# Substitutions in a minibinder against ribosomal protein mL49

The target is the large ribosomal subunit protein mL49 from Schizosaccharomyces.

Target sequence: MLFTRNCFGVLRHYSTGTSKSLPFIISRSKTANFPVYIDYKSGGNQVQTIIRRIEGDDNALLKKLITDLGISQADASINRLTKQISIKGNHSQRVKEWIQNHGF

Starting binder sequence: MTYREAYAFAERDSDDFYDYVESRYLPRLRDGRDKERFSRLPLRIFDAFDANDERAKRAAVREFVRFMRRQFGDDFPLQ

Predicted structure:
Amino acid sequence: MLFTRNCFGVLRHYSTGTSKSLPFIISRSKTANFPVYIDYKSGGNQVQTIIRRIEGDDNALLKKLITDLGISQADASINRLTKQISIKGNHSQRVKEWIQNHGF
Amino acid sequence: MTYREAYAFAERDSDDFYDYVESRYLPRLRDGRDKERFSRLPLRIFDAFDANDERAKRAAVREFVRFMRRQFGDDFPLQ
């Protein structure tokens, strides 16, 4: 069994280097792939970054994510039916790094 | 990849399925409209498996396989 290095011993979900637990979770796939995708629009002229497999307070996730990445609130939204976050532009690498840095 | 293979793969983990096809085939698409369709079809697969709707699962996977066969021919089932 493989665990992240910032989660040693008996507790796998406590914060790493922060003072707070997060009220949301992003789950990786069975083989540990990040659930982050690019949706091509307008004949490929526009793209959006899609984040799935969100559990818990998805509004809190969105707020923290766009604050940490410096993304305008106008460029990000949540699909309440699918519980997916959509962000205008290609932010996939930055989002994947963000997910990893938060221990997900 | 045949319909049956694609369905079984997506059933194990639809995120792993999309990562597999995206990494191997998305770079080979040159037309933006084909990329748009490529990116949209797996979203229907996600929705179908999340809803555990068997008719939707079969329809979404079949449509994706049909699209991929149109784009890549015999290369899209392996072998």

All structures and changes in binding described here are computational predictions, unconfirmed by experiment.

## Alanine in place of Asp16, glutamine in place of Glu36

Binder Asp16 hydrogen-bonds to target Ser29, Thr31 and Asn33, while binder Glu36 lies against target Tyr40 and Lys41 and bonds to the Gly43 backbone. What happens when both lose their charge?

Result: The variant is predicted to bind far worse. Gln36 keeps glutamate's contacts, but Ala16 loses the hydrogen bonds, making it the likelier cause.

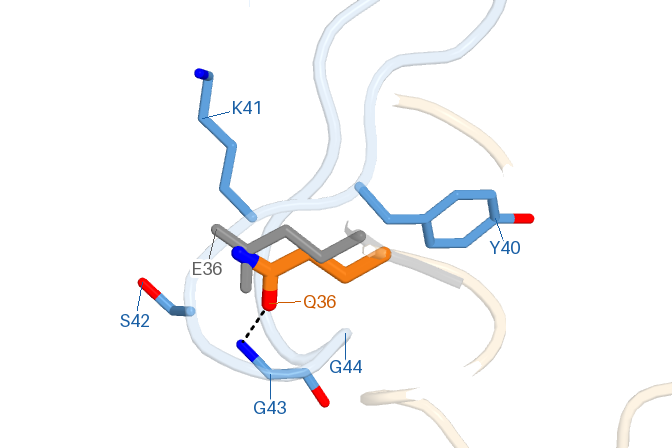
Position 36 beside target Tyr40, Lys41 and Gly43, with the old glutamate gray, the new glutamine orange and target residues blue. In every panel, a dashed line is a polar contact in that particular model; only those that persist from model to model count as bonds in the text.

## Glutamate in place of Asp13

Asp13, in a binder loop, touches target Ser29 and Lys30, hydrogen-bonds to the Lys30 backbone and forms a salt bridge with Arg53. How does a longer acid fare?

Result: Affinity is expected to fall sharply. The salt bridge survives, but the backbone bond disappears, as does binder Asp16's bond to the target Thr31 backbone. Length appears to matter alongside charge.

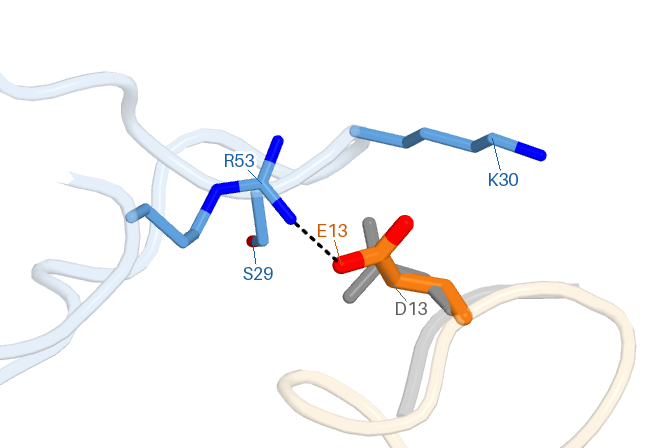
Glutamate in place of Asp13, with target Ser29, Lys30 and Arg53.

## Isoleucine in place of Arg33

Binder Arg33 only grazes target Gly43. What does a branched hydrophobic residue do here?

Result: The variant ranks about the same, and the template stays. Isoleucine makes equally little contact, suggesting that this side chain adds little to the interface.

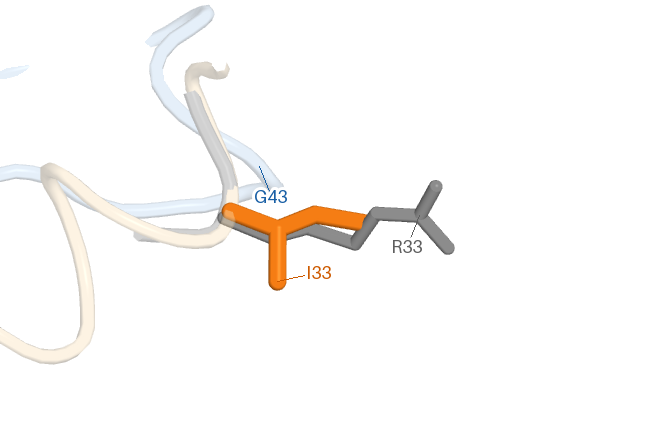
Isoleucine in place of Arg33, near target Gly43.

## Asparagine in place of Gly32, aspartate in place of Lys35

Binder Gly32 forms a backbone-to-backbone hydrogen bond with target Gly44, and binder Lys35 rests against target Tyr40. What follows from changing both?

Result: The pair is predicted to diminish binding. Asn32 has no stable contact, Asp35 scarcely reaches Tyr40, and binder Ser39 loses its bond to target Asp39. Either substitution could be responsible.

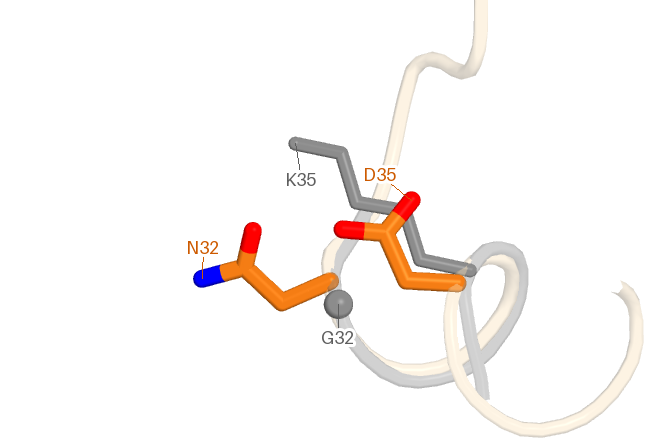
Asparagine in place of Gly32 and aspartate in place of Lys35, with the old binder superimposed on the new pose and no target residue near enough to draw.

## Tyrosine in place of Ser14, phenylalanine in place of Ser39

Binder Ser14 brushes target Arg52, and binder Ser39 hydrogen-bonds to target Asp39 and the Tyr40 backbone. How do aromatic rings compare?

Result: This variant ranks far lower. Tyr14 meets target Tyr37 and Phe39 meets Ile38 and Tyr40, but serine's hydrogen bonds are gone. The added bulk may also disturb the binder's acidic residues, several of which lose contacts.

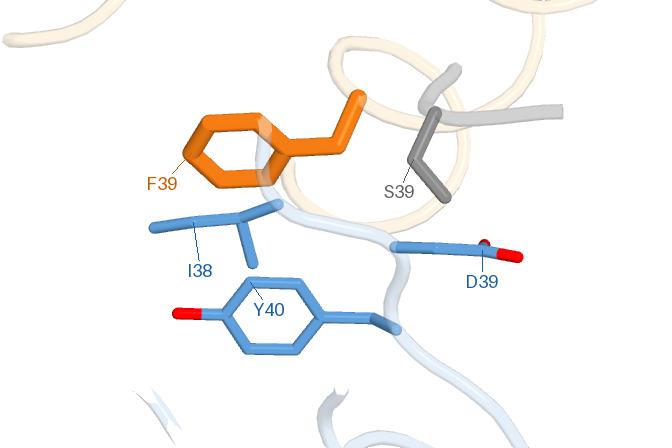
Phenylalanine in place of Ser39, with target Ile38, Asp39 and Tyr40.

## Arginine in place of Leu26, leucine in place of Asp47

Binder Leu26 leans on target Tyr40, while binder Asp47 just reaches target Thr82 and Gln84. What does this pair of substitutions do?

Result: It is expected to reduce affinity. Arg26 adds a hydrogen bond to Tyr40 and Leu47 settles against Thr82, so the contacts do not explain the loss.

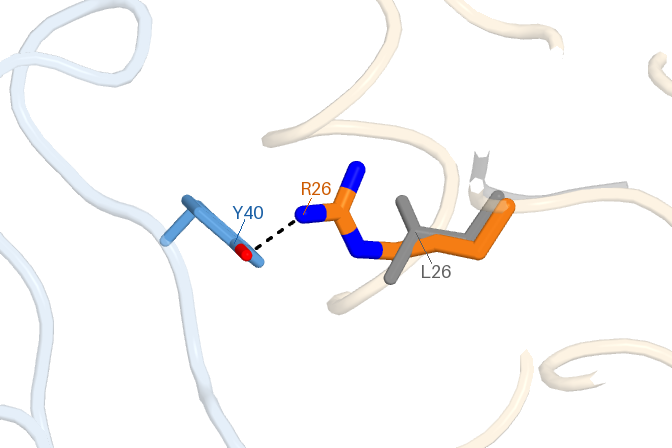
Arginine in place of Leu26, beside target Tyr40.

## Isoleucine in place of Lys35

Binder Lys35 lies against the ring of target Tyr40. What if the side chain is purely hydrophobic?

Result: The substitution is predicted to boost binding, and this variant becomes the template. Ile35 keeps the Tyr40 contact, which binder Ser39 joins and Leu26 leaves. A compact nonpolar group probably suits the ring better than a flexible, charged one.

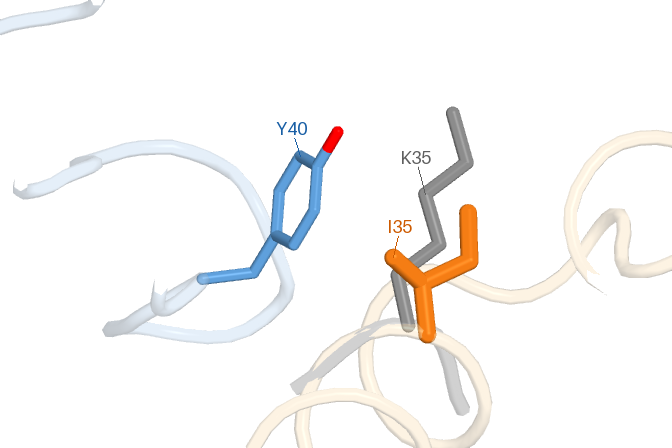
Isoleucine in place of Lys35, beside target Tyr40.

## Glycine in place of Arg33

Arg33, in the binder's third helix, has only a glancing contact with target Gly43. What happens without its side chain?

Result: The variant ranks worse. The faint contact persists and binder Leu26 returns to target Tyr40, so the cost may lie in glycine's tendency to loosen helices.

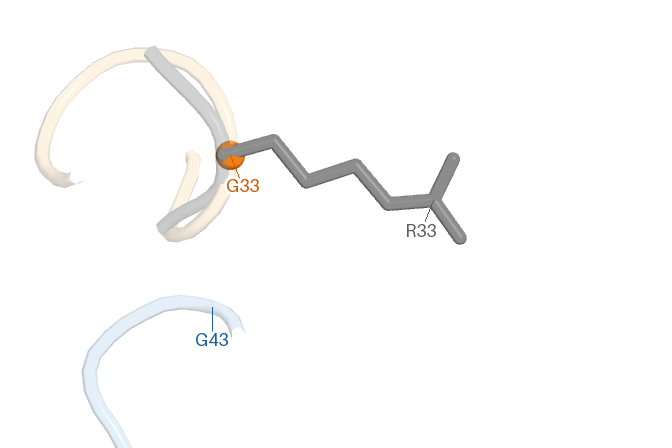
Glycine in place of Arg33, near target Gly43.

## Aspartate in place of Glu36

Binder Glu36 spans target Tyr40 and Lys41 and bonds to the Gly43 backbone. How does a shorter acid compare?

Result: It is predicted to bind worse. Asp36 still touches Lys41, but leaves Tyr40 and bonds to the Ser42 backbone instead. Glutamate's reach seems useful.

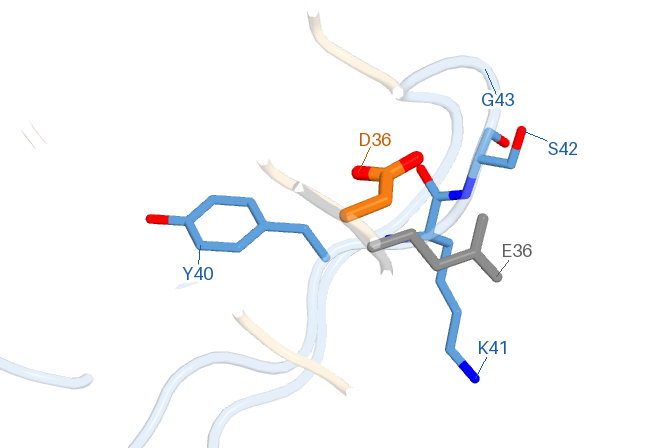
Aspartate in place of Glu36, with target Tyr40, Lys41, Ser42 and Gly43.

## Methionine in place of Asp13

Binder Asp13 engages target Ser29, Lys30 and Arg53. What does a long, uncharged residue do there?

Result: The variant ranks far worse, and its position on the target cannot be modelled reliably. Methionine probably cannot replace aspartate's short-range polar contacts.

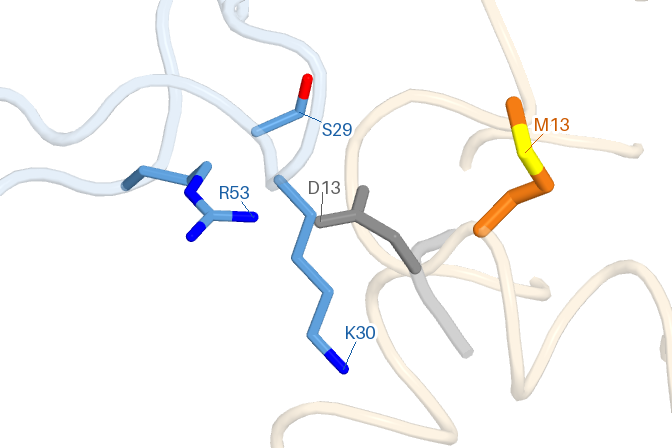
Methionine in place of Asp13, superimposed on the template's pose, with target Ser29, Lys30 and Arg53.

## Lysine in place of Arg33

Binder Arg33 sits at the fringe of target Gly43. Does the choice of basic residue matter?

Result: Predicted binding is essentially unchanged, and the template keeps arginine. Lysine likewise only skims Gly43, consistent with a peripheral position.

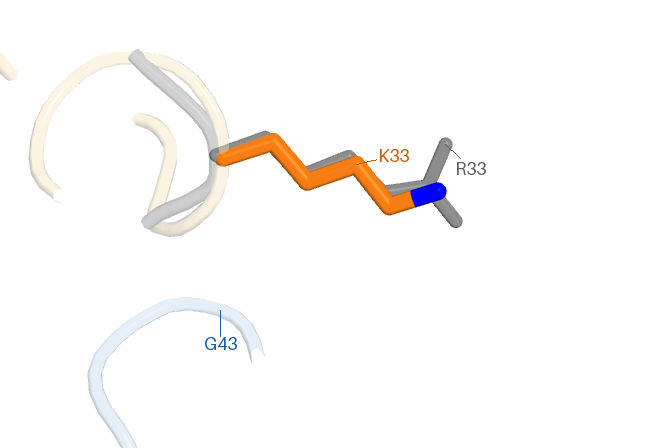
Lysine in place of Arg33, near target Gly43.

## Serine in place of Leu43, isoleucine in place of Phe46

Binder Leu43 lightly touches target Asp39, and binder Phe46 rests against target Tyr37 and Arg52. What if both become smaller?

Result: The pair is expected to reduce affinity greatly. Ile46 keeps the same partners and Ser43 touches Tyr37, but binder Asp15 loses its hold on Tyr37, and binder Arg40 loses a salt bridge with target Asp39. Smaller side chains may leave this surface underfilled.

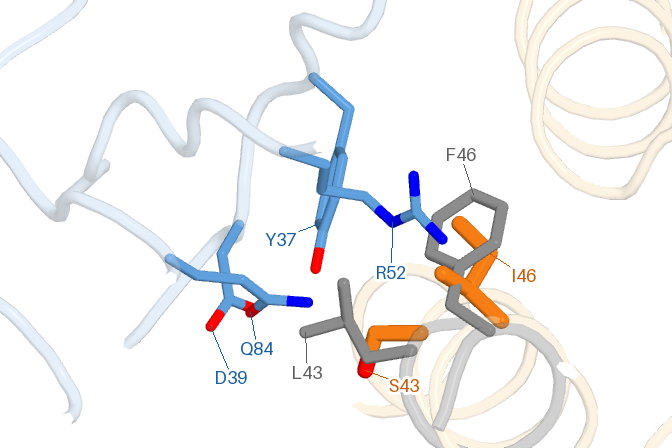
Serine in place of Leu43 and isoleucine in place of Phe46, with target Tyr37, Asp39, Arg52 and Gln84.

## Glutamate in place of Asp13, tyrosine in place of Phe46

Binder Asp13 contacts target Ser29, Lys30 and Arg53, while binder Phe46 meets target Tyr37 and Arg52. How does extending both work out?

Result: The variant ranks far lower, with no dependable placement on the target. Glu13 was already costly alone, so little can be concluded about Tyr46.

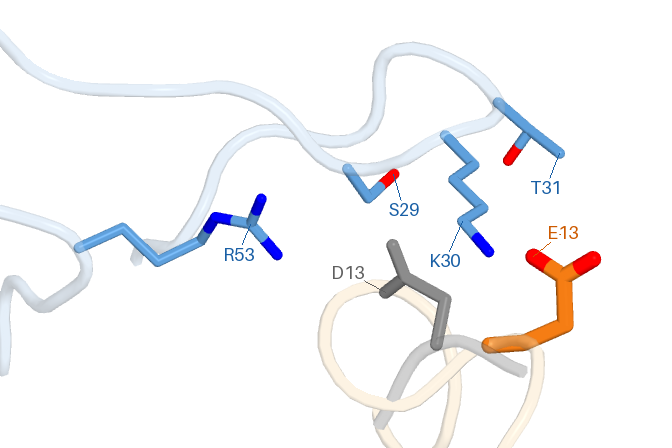
Glutamate in place of Asp13, superimposed on the template's pose, with target Ser29, Lys30, Thr31 and Arg53.

## Serine in place of Asp16

Binder Asp16 hydrogen-bonds to target Ser29, Thr31 and Asn33. What does a hydroxyl offer in place of the carboxylate?

Result: The substitution is predicted to diminish binding severely. Ser16 bonds only to Thr31. As the earlier alanine also suggested, a smaller, neutral residue seems unable to bridge this target loop.

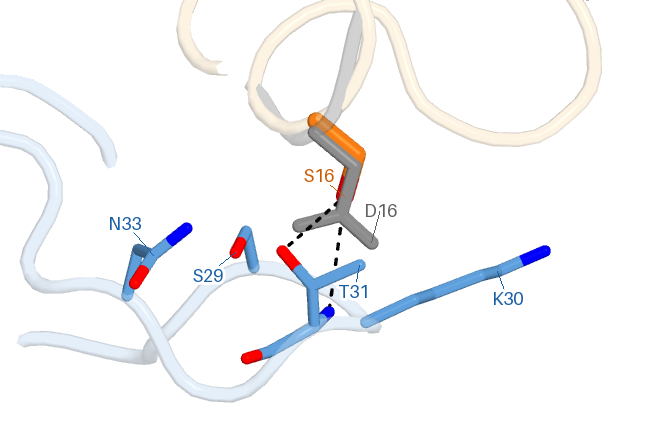
Serine in place of Asp16, with target Ser29, Lys30, Thr31 and Asn33.

## Serine in place of Ile35

Binder Ile35 sits against target Tyr40. How does a small polar residue compare?

Result: The variant is predicted to bind much worse. Ser35, like the earlier aspartate, hardly reaches the ring, which supports a need for nonpolar bulk.

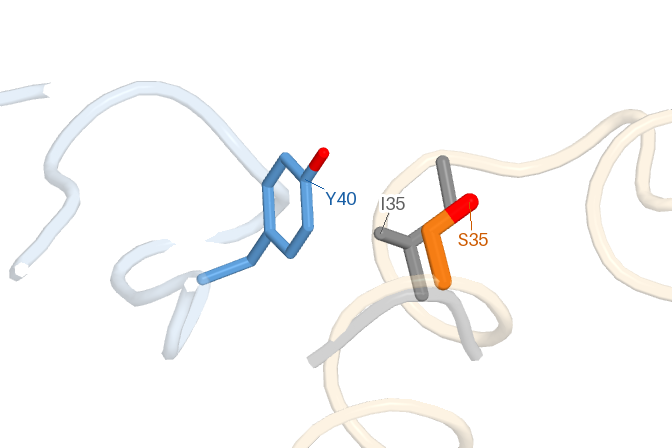
Serine in place of Ile35, near target Tyr40.

## Arginine in place of Tyr18, phenylalanine in place of Leu43

Binder Tyr18 lies against target Tyr37, and binder Leu43 makes slight contact with target Asp39. What happens when both change?

Result: The pair is expected to enhance affinity and is carried forward. Arg18 keeps the Tyr37 contact and adds a hydrogen bond to the target Ile38 backbone, while Phe43 fits against target Asp39 and Ile50. Both plausibly help, but neither was tried alone.

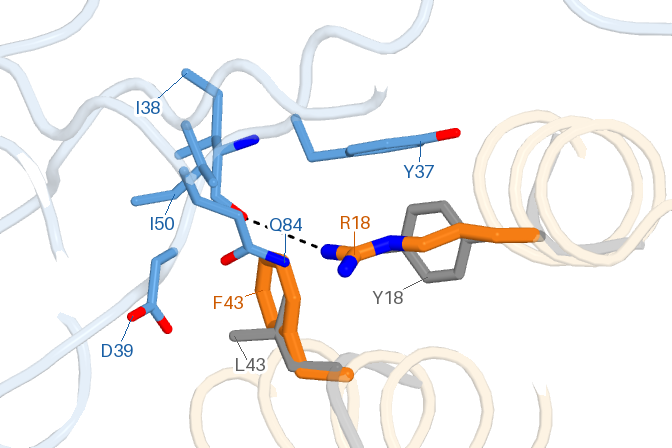
Arginine in place of Tyr18 and phenylalanine in place of Leu43, with target Tyr37, Ile38, Asp39, Ile50 and Gln84.

## The final design

The best design carries Arg18, Ile35 and Phe43. It ranks higher than the starting binder, and its interface is modelled with confidence.

Final sequence: MTYREAYAFAERDSDDFRDYVESRYLPRLRDGRDIERFSRLPFRIFDAFDANDERAKRAAVREFVRFMRRQFGDDFPLQ

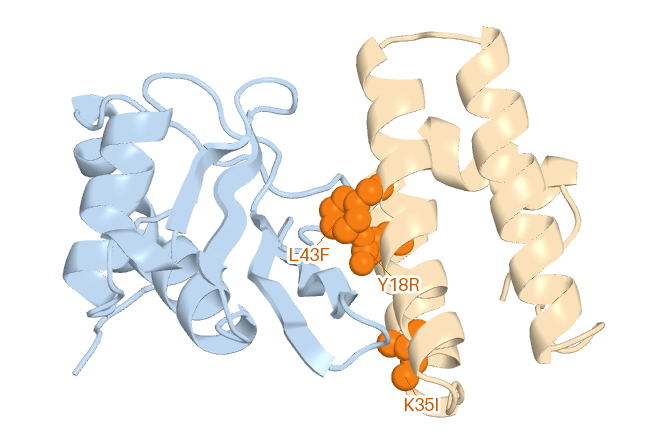
The final complex, with the target pale blue, the binder pale orange and the side chains that differ from the start as orange spheres.

## What does mL49 want from a binder?

At the target loop from Ser29 to Asn33, the predictions favor aspartate at binder positions 13 and 16. Every variant replacing either ranks far lower, even when the charge is kept. Binder Asp15 and Asp50, never varied, form salt bridges with target Arg52, and Asp15 also pairs with Arg53.

Around target Tyr40, the predictions favor hydrophobic isoleucine at binder position 35 and glutamate's length at 36. Evidence from paired substitutions, which is less certain, supports keeping binder Gly32 and Ser39 for their hydrogen bonds.

Across target Tyr37, Ile38, Asp39 and Ile50, the favored binder combines Arg18, which reaches the strand's backbone, with the rings of Phe43 and the original Phe46.

The changes to avoid are replacing Asp13 or Asp16, putting short polar residues at 35, shortening Glu36, and shrinking 43 and 46 together. Position 33 tolerates arginine, lysine or isoleucine, but glycine there is predicted to weaken binding.